# Side-chain swaps in a minibinder against a Bacteroidota MmcQ/YjbR family DNA-binding protein

Target sequence: MTYEAFKLHALRLPHAWPDFPFNSHTLAVKVGAKVFALTDSLTFDFINLKCKPETSLVLQAKYEGIKPAFHMNKKHWISVYINAGISDALIVSLMQDSYSLVYSTIPKKDISGLQQDSRTLKI

Starting minibinder, 90 residues: NSGNLTPKEKAMKMRIIQMLQEIAQELSAKGKLSLEEKQQVMALYMLYDEVQNSDDFDEILEMLAKALGEAGMTEDYKKIMAEVEKMAAQ

Folding the sequences together gives this model.
């Protein structure tokens, strides 16, 4: 997985937009005000994604390149290391799952605002 | 804690968010970061995002302790908690 391929897969998701919250190279891919993917755009060593707790444990046990990043009640993040034997197809699937988890938490009133804002975002 | 913040808790939450952002910006400004330092920057952003989206102050304190502890940022946690405790006593 290259950074450009990752970025293409992430930004194709409905209403996804890029943010650089702390510096020029910490990429946060968001839907609304919520982030579903994080990475360093300069070095692209790993991607941080939201994940269900039970799925996170299974993935960590199966893949040495998948490590815990944030674990709090229902709020779980994993780190997926690039070049650690994890297929591009799995990375894309995990990214889509993270997006779906985050999207499901957006209140219906805010979904309407997303549709308006997506027309002002230019990739 | 039912997900409503008191005015004092809102002020403490805003201060926590500000301090997390300041720590992350300072760490990011060091130039070339190690893999561990990159993980710390990402841990700070994940924590920053989850704190912003929480209306449960006990959850915020729990997230802060766990995330900064796991990131090896115990001194930064102590600084944040000292400020929070100071505000709580006002």
């Amino acid at each position: 997985m290259t950074y450009e391929a990752f970025k293409l897969h992430a930004l194709r998701l409905p209403h996804a937009w890029p943010d650089f919250p702390f510096n020029s190279h910490t990429l946060a891919v968001k839907v609304g005000a919520k982030v579903f993917a994080l990475t360093d755009s300069l070095t692209f060593d790993f991607i941080n994604l939201k994940c269900k707790p039970e799925t996170s444990l299974v993935l960590q046990a199966k893949y040495e390149g998948i490590k815990p990043a944030f674990h709090m009640n229902k709020k779980h993040w994993i780190s997926v290391y690039i070049n650690a034997g994890i297929s591009d197809a799995l990375i894309v699937s995990l990214m889509q799952d993270s997006y779906s988890l985050v999207y499901s938490t957006i209140p219906k009133k805010d979904i309407s605002g997303l549709q308006q804002d997506s027309r002002t975002l230019k990739i | 804690n039912s997900g409503n913040l008191t005015p004092k808790e809102k002020a403490m939450k805003m201060r926590i968010i500000q301090m997390l952002q300041e720590i992350a910006q300072e760490l990011s400004a060091k130039g070339k970061l190690s893999l561990e330092e990159k993980q710390q920057v990402m841990a700070l952003y994940m924590l920053y995002d989850e704190v912003q989206n929480s209306d449960d102050f006990d959850e915020i304190l729990e997230m802060l302790a766990k995330a900064l502890g796991e990131a090896g940022m115990t001194e930064d946690y102590k600084k944040i908690m000292a400020e929070v405790e100071k505000m709580a006593a006002q």

The site on this MmcQ/YjbR protein spanned strands bearing Leu38, Phe46 and Asn48, and loops bearing Phe22, Asp45, Phe70 and His71. Binder helix 2 lay across the strands, while helix 1 met the target's Phe22 loop and helix 3 its Phe70 loop. All structures and outcomes here were computed, and none was measured.

Swaps always refer to the binder, and target residues are labelled as such. Each trial was built on and compared with the current lead, initially the starting design.

## Trial 1

Gln39Phe + Glu62Ala changed helices 2 and 3. Gln39 had touched target Phe46 and hydrogen-bonded to target Ser79 and Tyr81, while Glu62 had touched target Met72.

The predicted binding call was essentially no change, and the starting design stayed. Phe39 lay against target Phe46, Ala69, Phe70 and His71, and Ala62 made no lasting contact. Added nonpolar contact may have offset the lost hydrogen bonds.

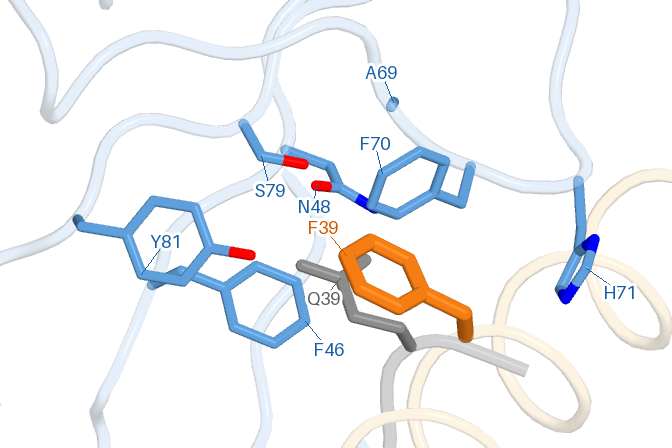
Gln39Phe, with the old side chain gray, the new one orange, and target residues including Phe46, Phe70 and Tyr81 blue. In every panel, a dashed line is a polar contact in that particular model; the text goes by what most predictions agree on, which may be fewer bonds.

## Trial 2

Met42Glu + Leu47Trp + Glu50Gln + Lys66Leu altered Met42, which sat on the target's strands, and Leu47, beside target Phe70. Glu50 had formed salt bridges with target Lys50 and Lys75, and Lys66 had touched target His71 and Met72.

Predicted recognition deteriorated sharply, and the swaps were dropped. No reliable complex emerged. Burying a charge at position 42 was one plausible cause.

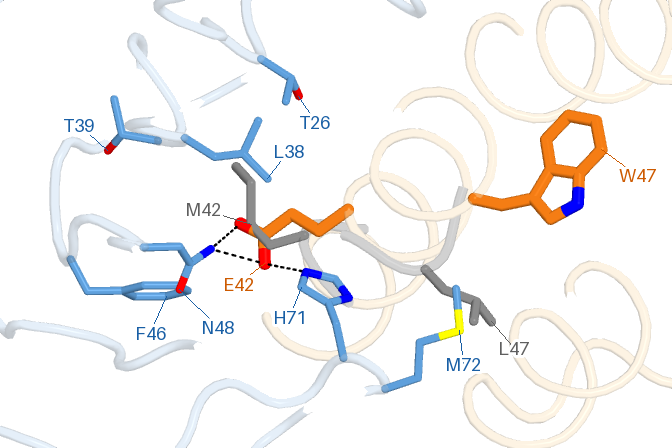
Met42Glu and Leu47Trp with target Leu38, Phe46 and Met72.

## Trial 3

Gln21Phe + Met63Ala replaced a helix 1 contact with target Phe22 and a helix 3 contact with target Phe70, Met72 and Lys75.

Computed affinity turned out higher, and this became the current lead. Phe21 rested on target Phe22, Ala63 made no lasting contact, and Gln39 gained a hydrogen bond to target Asn48. Pairing aromatic rings may have helped, as may the room left by Met63.

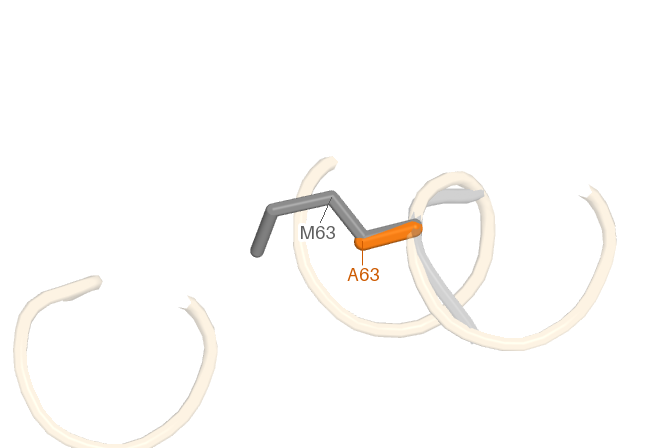
Met63Ala, with the old binder laid onto the new pose.

## Trial 4

Ser28His + Leu35Met changed a helix 1 serine hydrogen-bonded to target Asn23 and a helix 2 leucine against target Asp45 and Phe46.

The modelled binding call was about even, so the current lead stayed. His28 touched target Ser24 and His25, and Met35 additionally reached target Tyr81, while Glu50 lost its salt bridge to target Lys75. Methionine apparently filled the same nonpolar role as leucine.

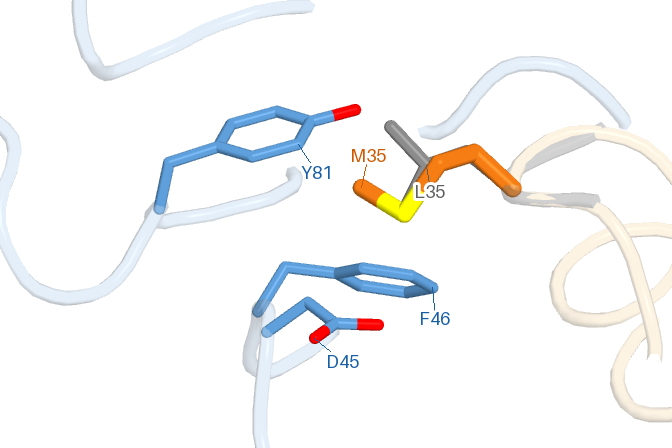
Leu35Met with target Asp45, Phe46 and Tyr81.

## Trial 5

Gln39His + Ala71Tyr replaced a glutamine that touched target Phe46 and Phe70 and hydrogen-bonded to target Asn48 and Ser79. Ala71, in helix 3, had touched target His71.

Recognition was predicted to improve, and both swaps were carried forward. His39 kept both aromatic neighbours and bonded to target Tyr81, while Tyr71 lay against target His71. Tyrosine's broader surface may have contributed, although neither swap was tested alone.

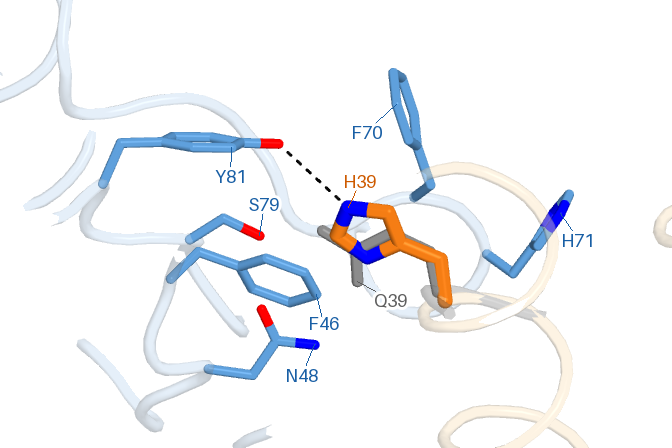
Gln39His with target Phe46, Asn48, Phe70 and Tyr81.

## Trial 6

Leu35Tyr + Lys38Tyr put two rings on helix 2. Leu35 had touched target Phe46 and Tyr81. Lys38 had lain along target Asp40 and Phe46, hydrogen-bonded to target Thr43 and formed a salt bridge with target Asp45.

Predicted affinity turned out far lower, and neither swap was kept. The binder could not be placed reliably. Losing the positive charge beside two aspartates probably hurt, perhaps along with crowding.

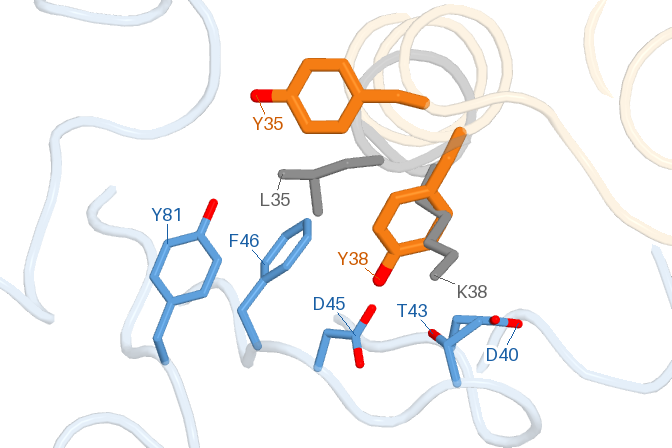
Lys38Tyr and Leu35Tyr with target Asp40, Asp45, Phe46 and Tyr81.

## Trial 7

Ala24Val + His39Asp changed a helix 1 alanine against target Phe22 and the histidine bonded to target Tyr81.

The computed binding call was a large loss, so the current lead stayed. Val24 still touched target Phe22, and Asp39 hydrogen-bonded to target Asn48 and the backbone of target Phe70 and His71. Those bonds may not have repaid the cost of stripping water from a carboxylate. Valine also tends to destabilize helices.

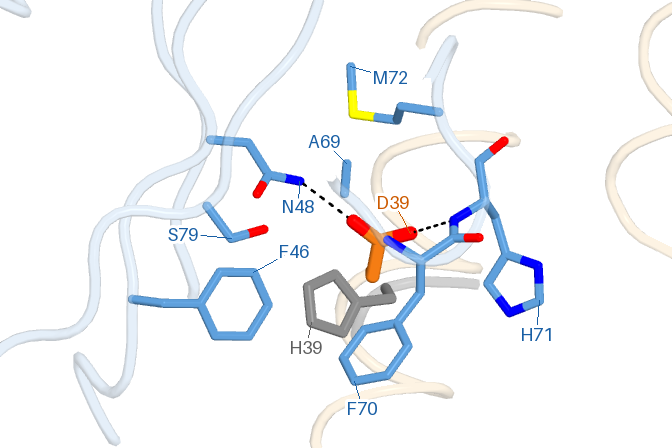
His39Asp with target Phe46, Asn48, Phe70 and His71.

## Trial 8

Phe21Arg + Ala24Gln + Met42Glu + Tyr45Lys altered two contacts with target Phe22, the methionine on the target's strands, and Tyr45. That helix 2 tyrosine had touched target Pro21, Phe22, Ala28 and Val35 and hydrogen-bonded to target Asp19 and Lys30.

Modelled recognition deteriorated greatly, and the set was discarded. No dependable pose remained to inspect, but charged side chains probably suited these largely nonpolar contacts poorly.

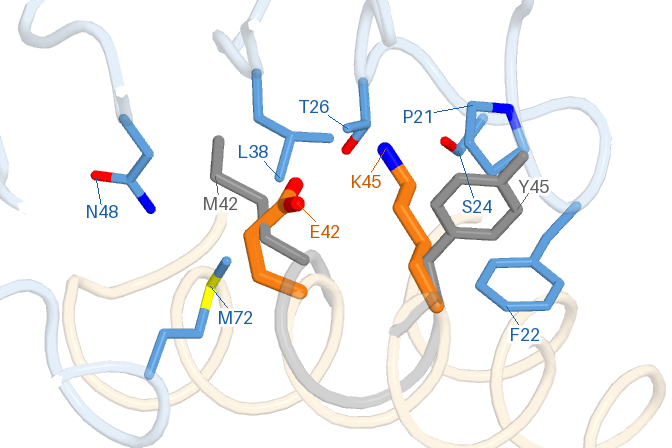
Tyr45Lys and Met42Glu laid onto the earlier pose, with target Pro21, Phe22 and Leu38.

## Trial 9

Lys38Phe + Glu50Met replaced the salt-bridge partners of target Asp45 and Lys75, respectively, with nonpolar residues.

Computed affinity was far lower, and the current lead stayed. The binder's placement was uncertain. Because the Glu50 bridge had vanished without evident cost in trial 4, Lys38 seemed the more important loss.

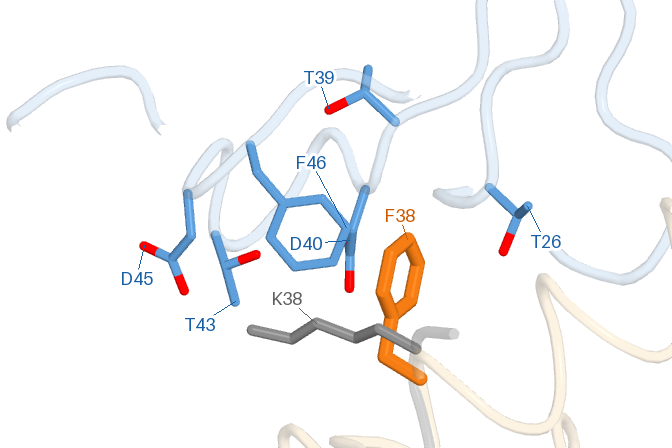
Lys38Phe with target Asp40, Thr43, Asp45 and Phe46.

## Trial 10

Ala24Val + Lys38Gln revisited the alanine beside target Phe22 and the lysine paired with target Asp45.

The predicted binding call was a loss, and both swaps were dropped. Val24 kept its neighbour. Gln38 still touched target Asp40 and Phe46 and bonded to target Thr43, but had no salt bridge. A flexible polar chain seemed to do part of lysine's job, though valine's share of the loss was unknown.

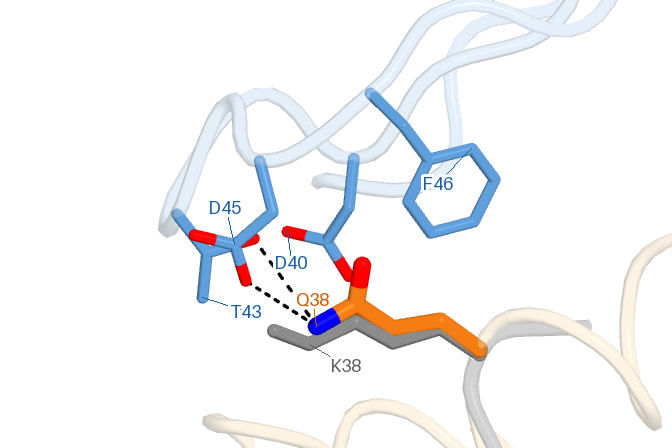
Lys38Gln with target Asp40, Thr43, Asp45 and Phe46.

## Trial 11

Ser28Asn + Leu35Lys + Lys38Pro + Asp49Glu changed Ser28 beside target Ser24, Leu35 and Lys38 on target Phe46, and Asp49, which grazed target Ala33.

Recognition was predicted to deteriorate severely, and the current lead stayed. The binder shifted. Asn28 bonded to target Phe22 and Asn23, and Glu49 to target Val35, but Lys35 had no stable partner and Pro38 touched only target Asp40. Proline may have distorted helix 2 as well as removing the salt bridge.

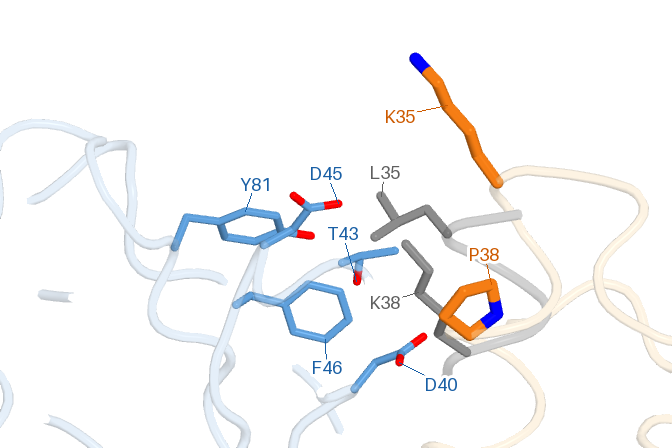
Lys38Pro and Leu35Lys with target Asp40, Asp45 and Phe46.

## Trial 12

Tyr48Lys + Asp49Glu changed adjacent helix 2 residues, one resting on target Phe22 and the other just reaching target Ala33.

Modelled affinity turned out lower, and the pair was dropped. Lys48 still touched target Phe22, while Glu49 only brushed target Lys30 and Ala33. Lysine's thin chain was probably a poorer partner for that ring than tyrosine.

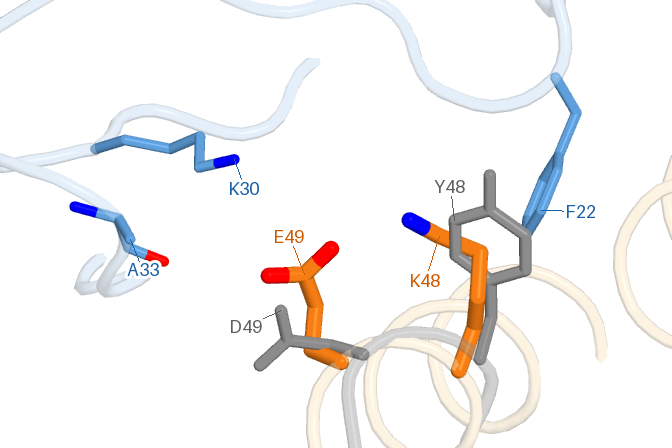
Tyr48Lys and Asp49Glu with target Phe22, Lys30 and Ala33.

## Trial 13

Ala24Gly + His39Gln + Asp49Arg + Glu70Ser spanned three helices. Ala24 had touched target Phe22, and His39 had bonded to target Tyr81. Asp49 and Glu70 had grazed target Ala33 and His71, respectively.

The computed binding call was a gain, making this the current lead. Gln39 recovered its bonds to target Asn48 and Ser79, and Gly24 scarcely met target Phe22, which Leu44 now touched. Arg49 bonded to the backbone of target Ala33 despite the like charge of target Lys30 nearby, and the Ser70 backbone bonded to target His71. Together these hydrogen bonds may have accounted for the gain.

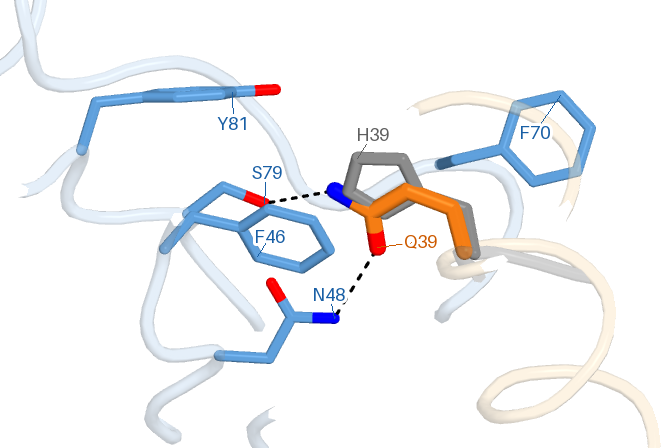
His39Gln with target Asn48, Ser79 and Tyr81.

## Trial 14

Phe21Trp + Tyr45His exchanged two rings that touched target Phe22. Tyr45 had also bonded to target Asp19 and Lys30.

Predicted recognition deteriorated steeply, and the current lead stayed. Both new rings still met target Phe22, and His45 kept the bond to target Lys30 but lost the one to target Asp19. Histidine's shorter reach or tryptophan's bulk may have mattered, but the contacts hardly explained so large a drop.

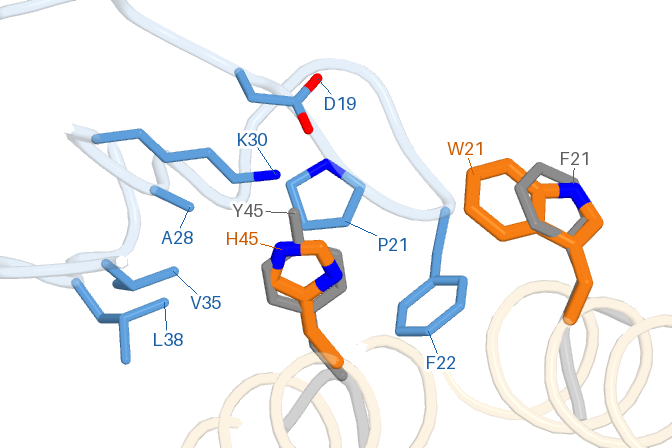
Tyr45His and Phe21Trp with target Asp19, Phe22 and Lys30.

## Trial 15

Gly24Ser + Met42Phe enlarged the glycine near target Phe22 and the methionine against target Thr26, Leu38, Thr39 and Phe46.

Expected affinity turned out much lower, and neither swap was kept. Phe42 had the same neighbours as methionine. Ser24 touched target Phe22, but Gln25, Leu44 and Tyr48 all lost that contact. Extra bulk may have disturbed how the helices sat around the ring.

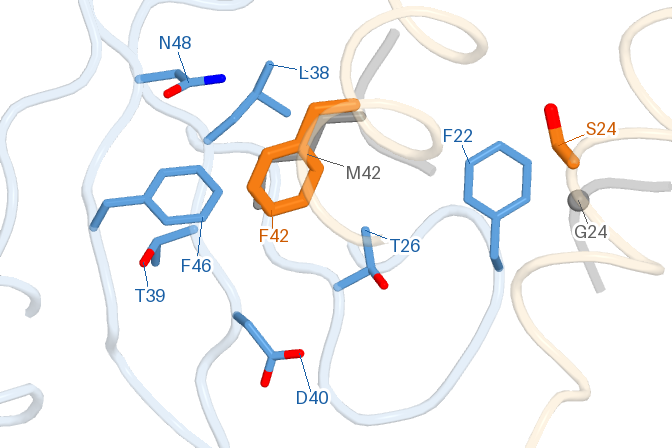
Met42Phe and Gly24Ser with target Phe22, Leu38 and Phe46.

## Trial 16

Gln39Lys + Leu44Phe + Met46His + Arg49Ile all lay in helix 2. Gln39 had bonded to target Asn48 and Ser79, and Arg49 to target Ala33. Leu44 had touched target Phe22, and Met46 target Val35, Leu38 and Trp77.

The modelled binding call was a large loss, and the set was discarded. In a different pose, Lys39 lacked a lasting partner, Phe44 touched target Phe22, His46 bonded to target Asn48 and Ala69, and Ile49 met target Leu38 and Trp77. Charge at 39 or polarity at 46 may have disfavored the earlier arrangement.

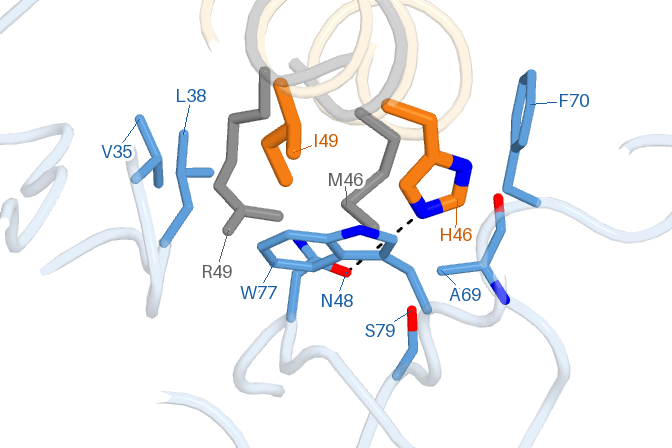
Met46His and Arg49Ile with target Leu38, Asn48 and Trp77, the old binder laid onto the new pose.

## Trial 17

Met42Leu + Tyr48Phe changed the methionine on the target's strands and removed the hydroxyl from a tyrosine against target Phe22.

Recognition was predicted to deteriorate, so the current lead stayed. Leu42 no longer reached target Thr26, and Phe48 made no consistent contact. Branched leucine may have fitted less well than flexible methionine, or the lost ring contact may have been responsible.

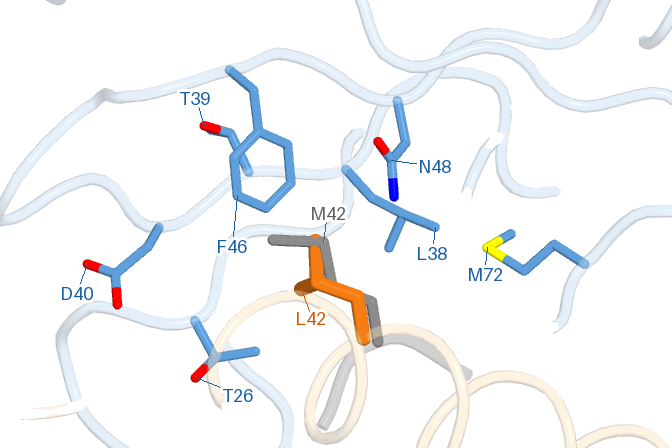
Met42Leu with target Thr26, Leu38, Thr39 and Phe46.

## Trial 18

Arg49Gln + Ser70Pro changed the residues hydrogen-bonded to target Ala33 and His71, respectively.

Computed affinity was about unchanged, and the swaps were not adopted. Gln49 kept the bond to target Ala33 without placing a positive charge beside target Lys30, while Pro70 only grazed target His71. The effects may have cancelled, or both may have been small.

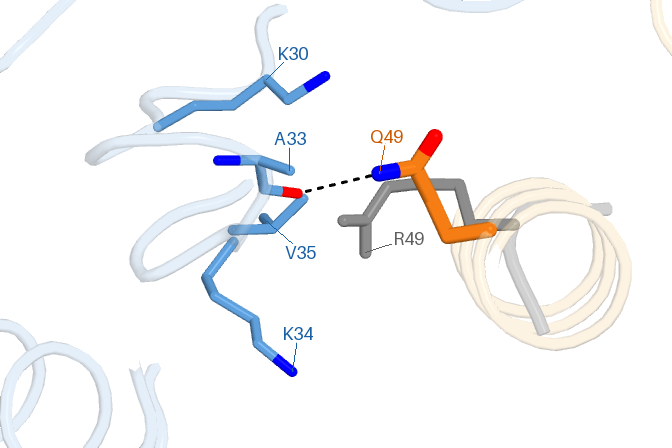
Arg49Gln with target Lys30, Ala33, Lys34 and Val35.

## The final design and what the target wants

The best design came from trial 13 and was predicted to bind far better than the start. It carried Gln21Phe + Ala24Gly + Asp49Arg + Met63Ala + Glu70Ser + Ala71Tyr, with position 39 back at glutamine.

Final sequence: NSGNLTPKEKAMKMRIIQMLFEIGQELSAKGKLSLEEKQQVMALYMLYREVQNSDDFDEILEALAKALGSYGMTEDYKKIMAEVEKMAAQ

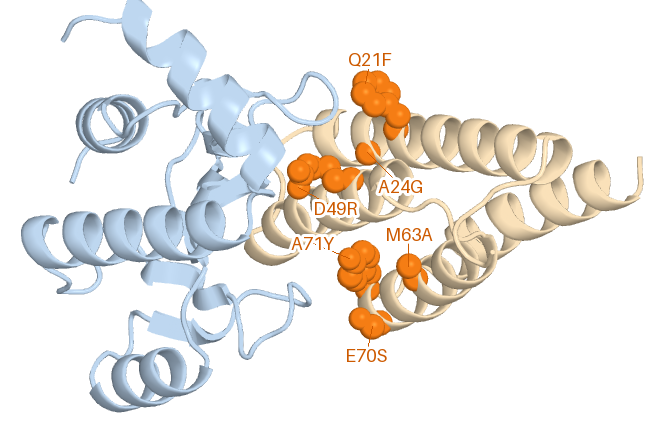
The final complex, with the target pale blue, the binder pale orange and side chains that differ from the start as orange spheres.

Because swaps always came in groups, the preferences at single positions remained inferences. The predictions favored an interface carried by helix 2, with nonpolar leucine or methionine at 35, positive Lys38 beside target Asp45, and an uncharged residue at 39, where glutamine or histidine could hydrogen-bond. They also favored flexible Met42 and Met46 on the strands, and Tyr45 reaching target Asp19 and Lys30.

Around target Phe22, the favored set was Phe21, Leu44 and Tyr48, with a small glycine or alanine at 24. Arginine or glutamine at 49 could reach the backbone of target Ala33. Helix 3 appeared more tolerant, with Tyr71 against target His71.

The predictions argued against removing the charge at 38, placing a charge at 39 or 42, putting a ring or branch at 42, going beyond alanine's size at 24, and replacing the tyrosines at 45 and 48.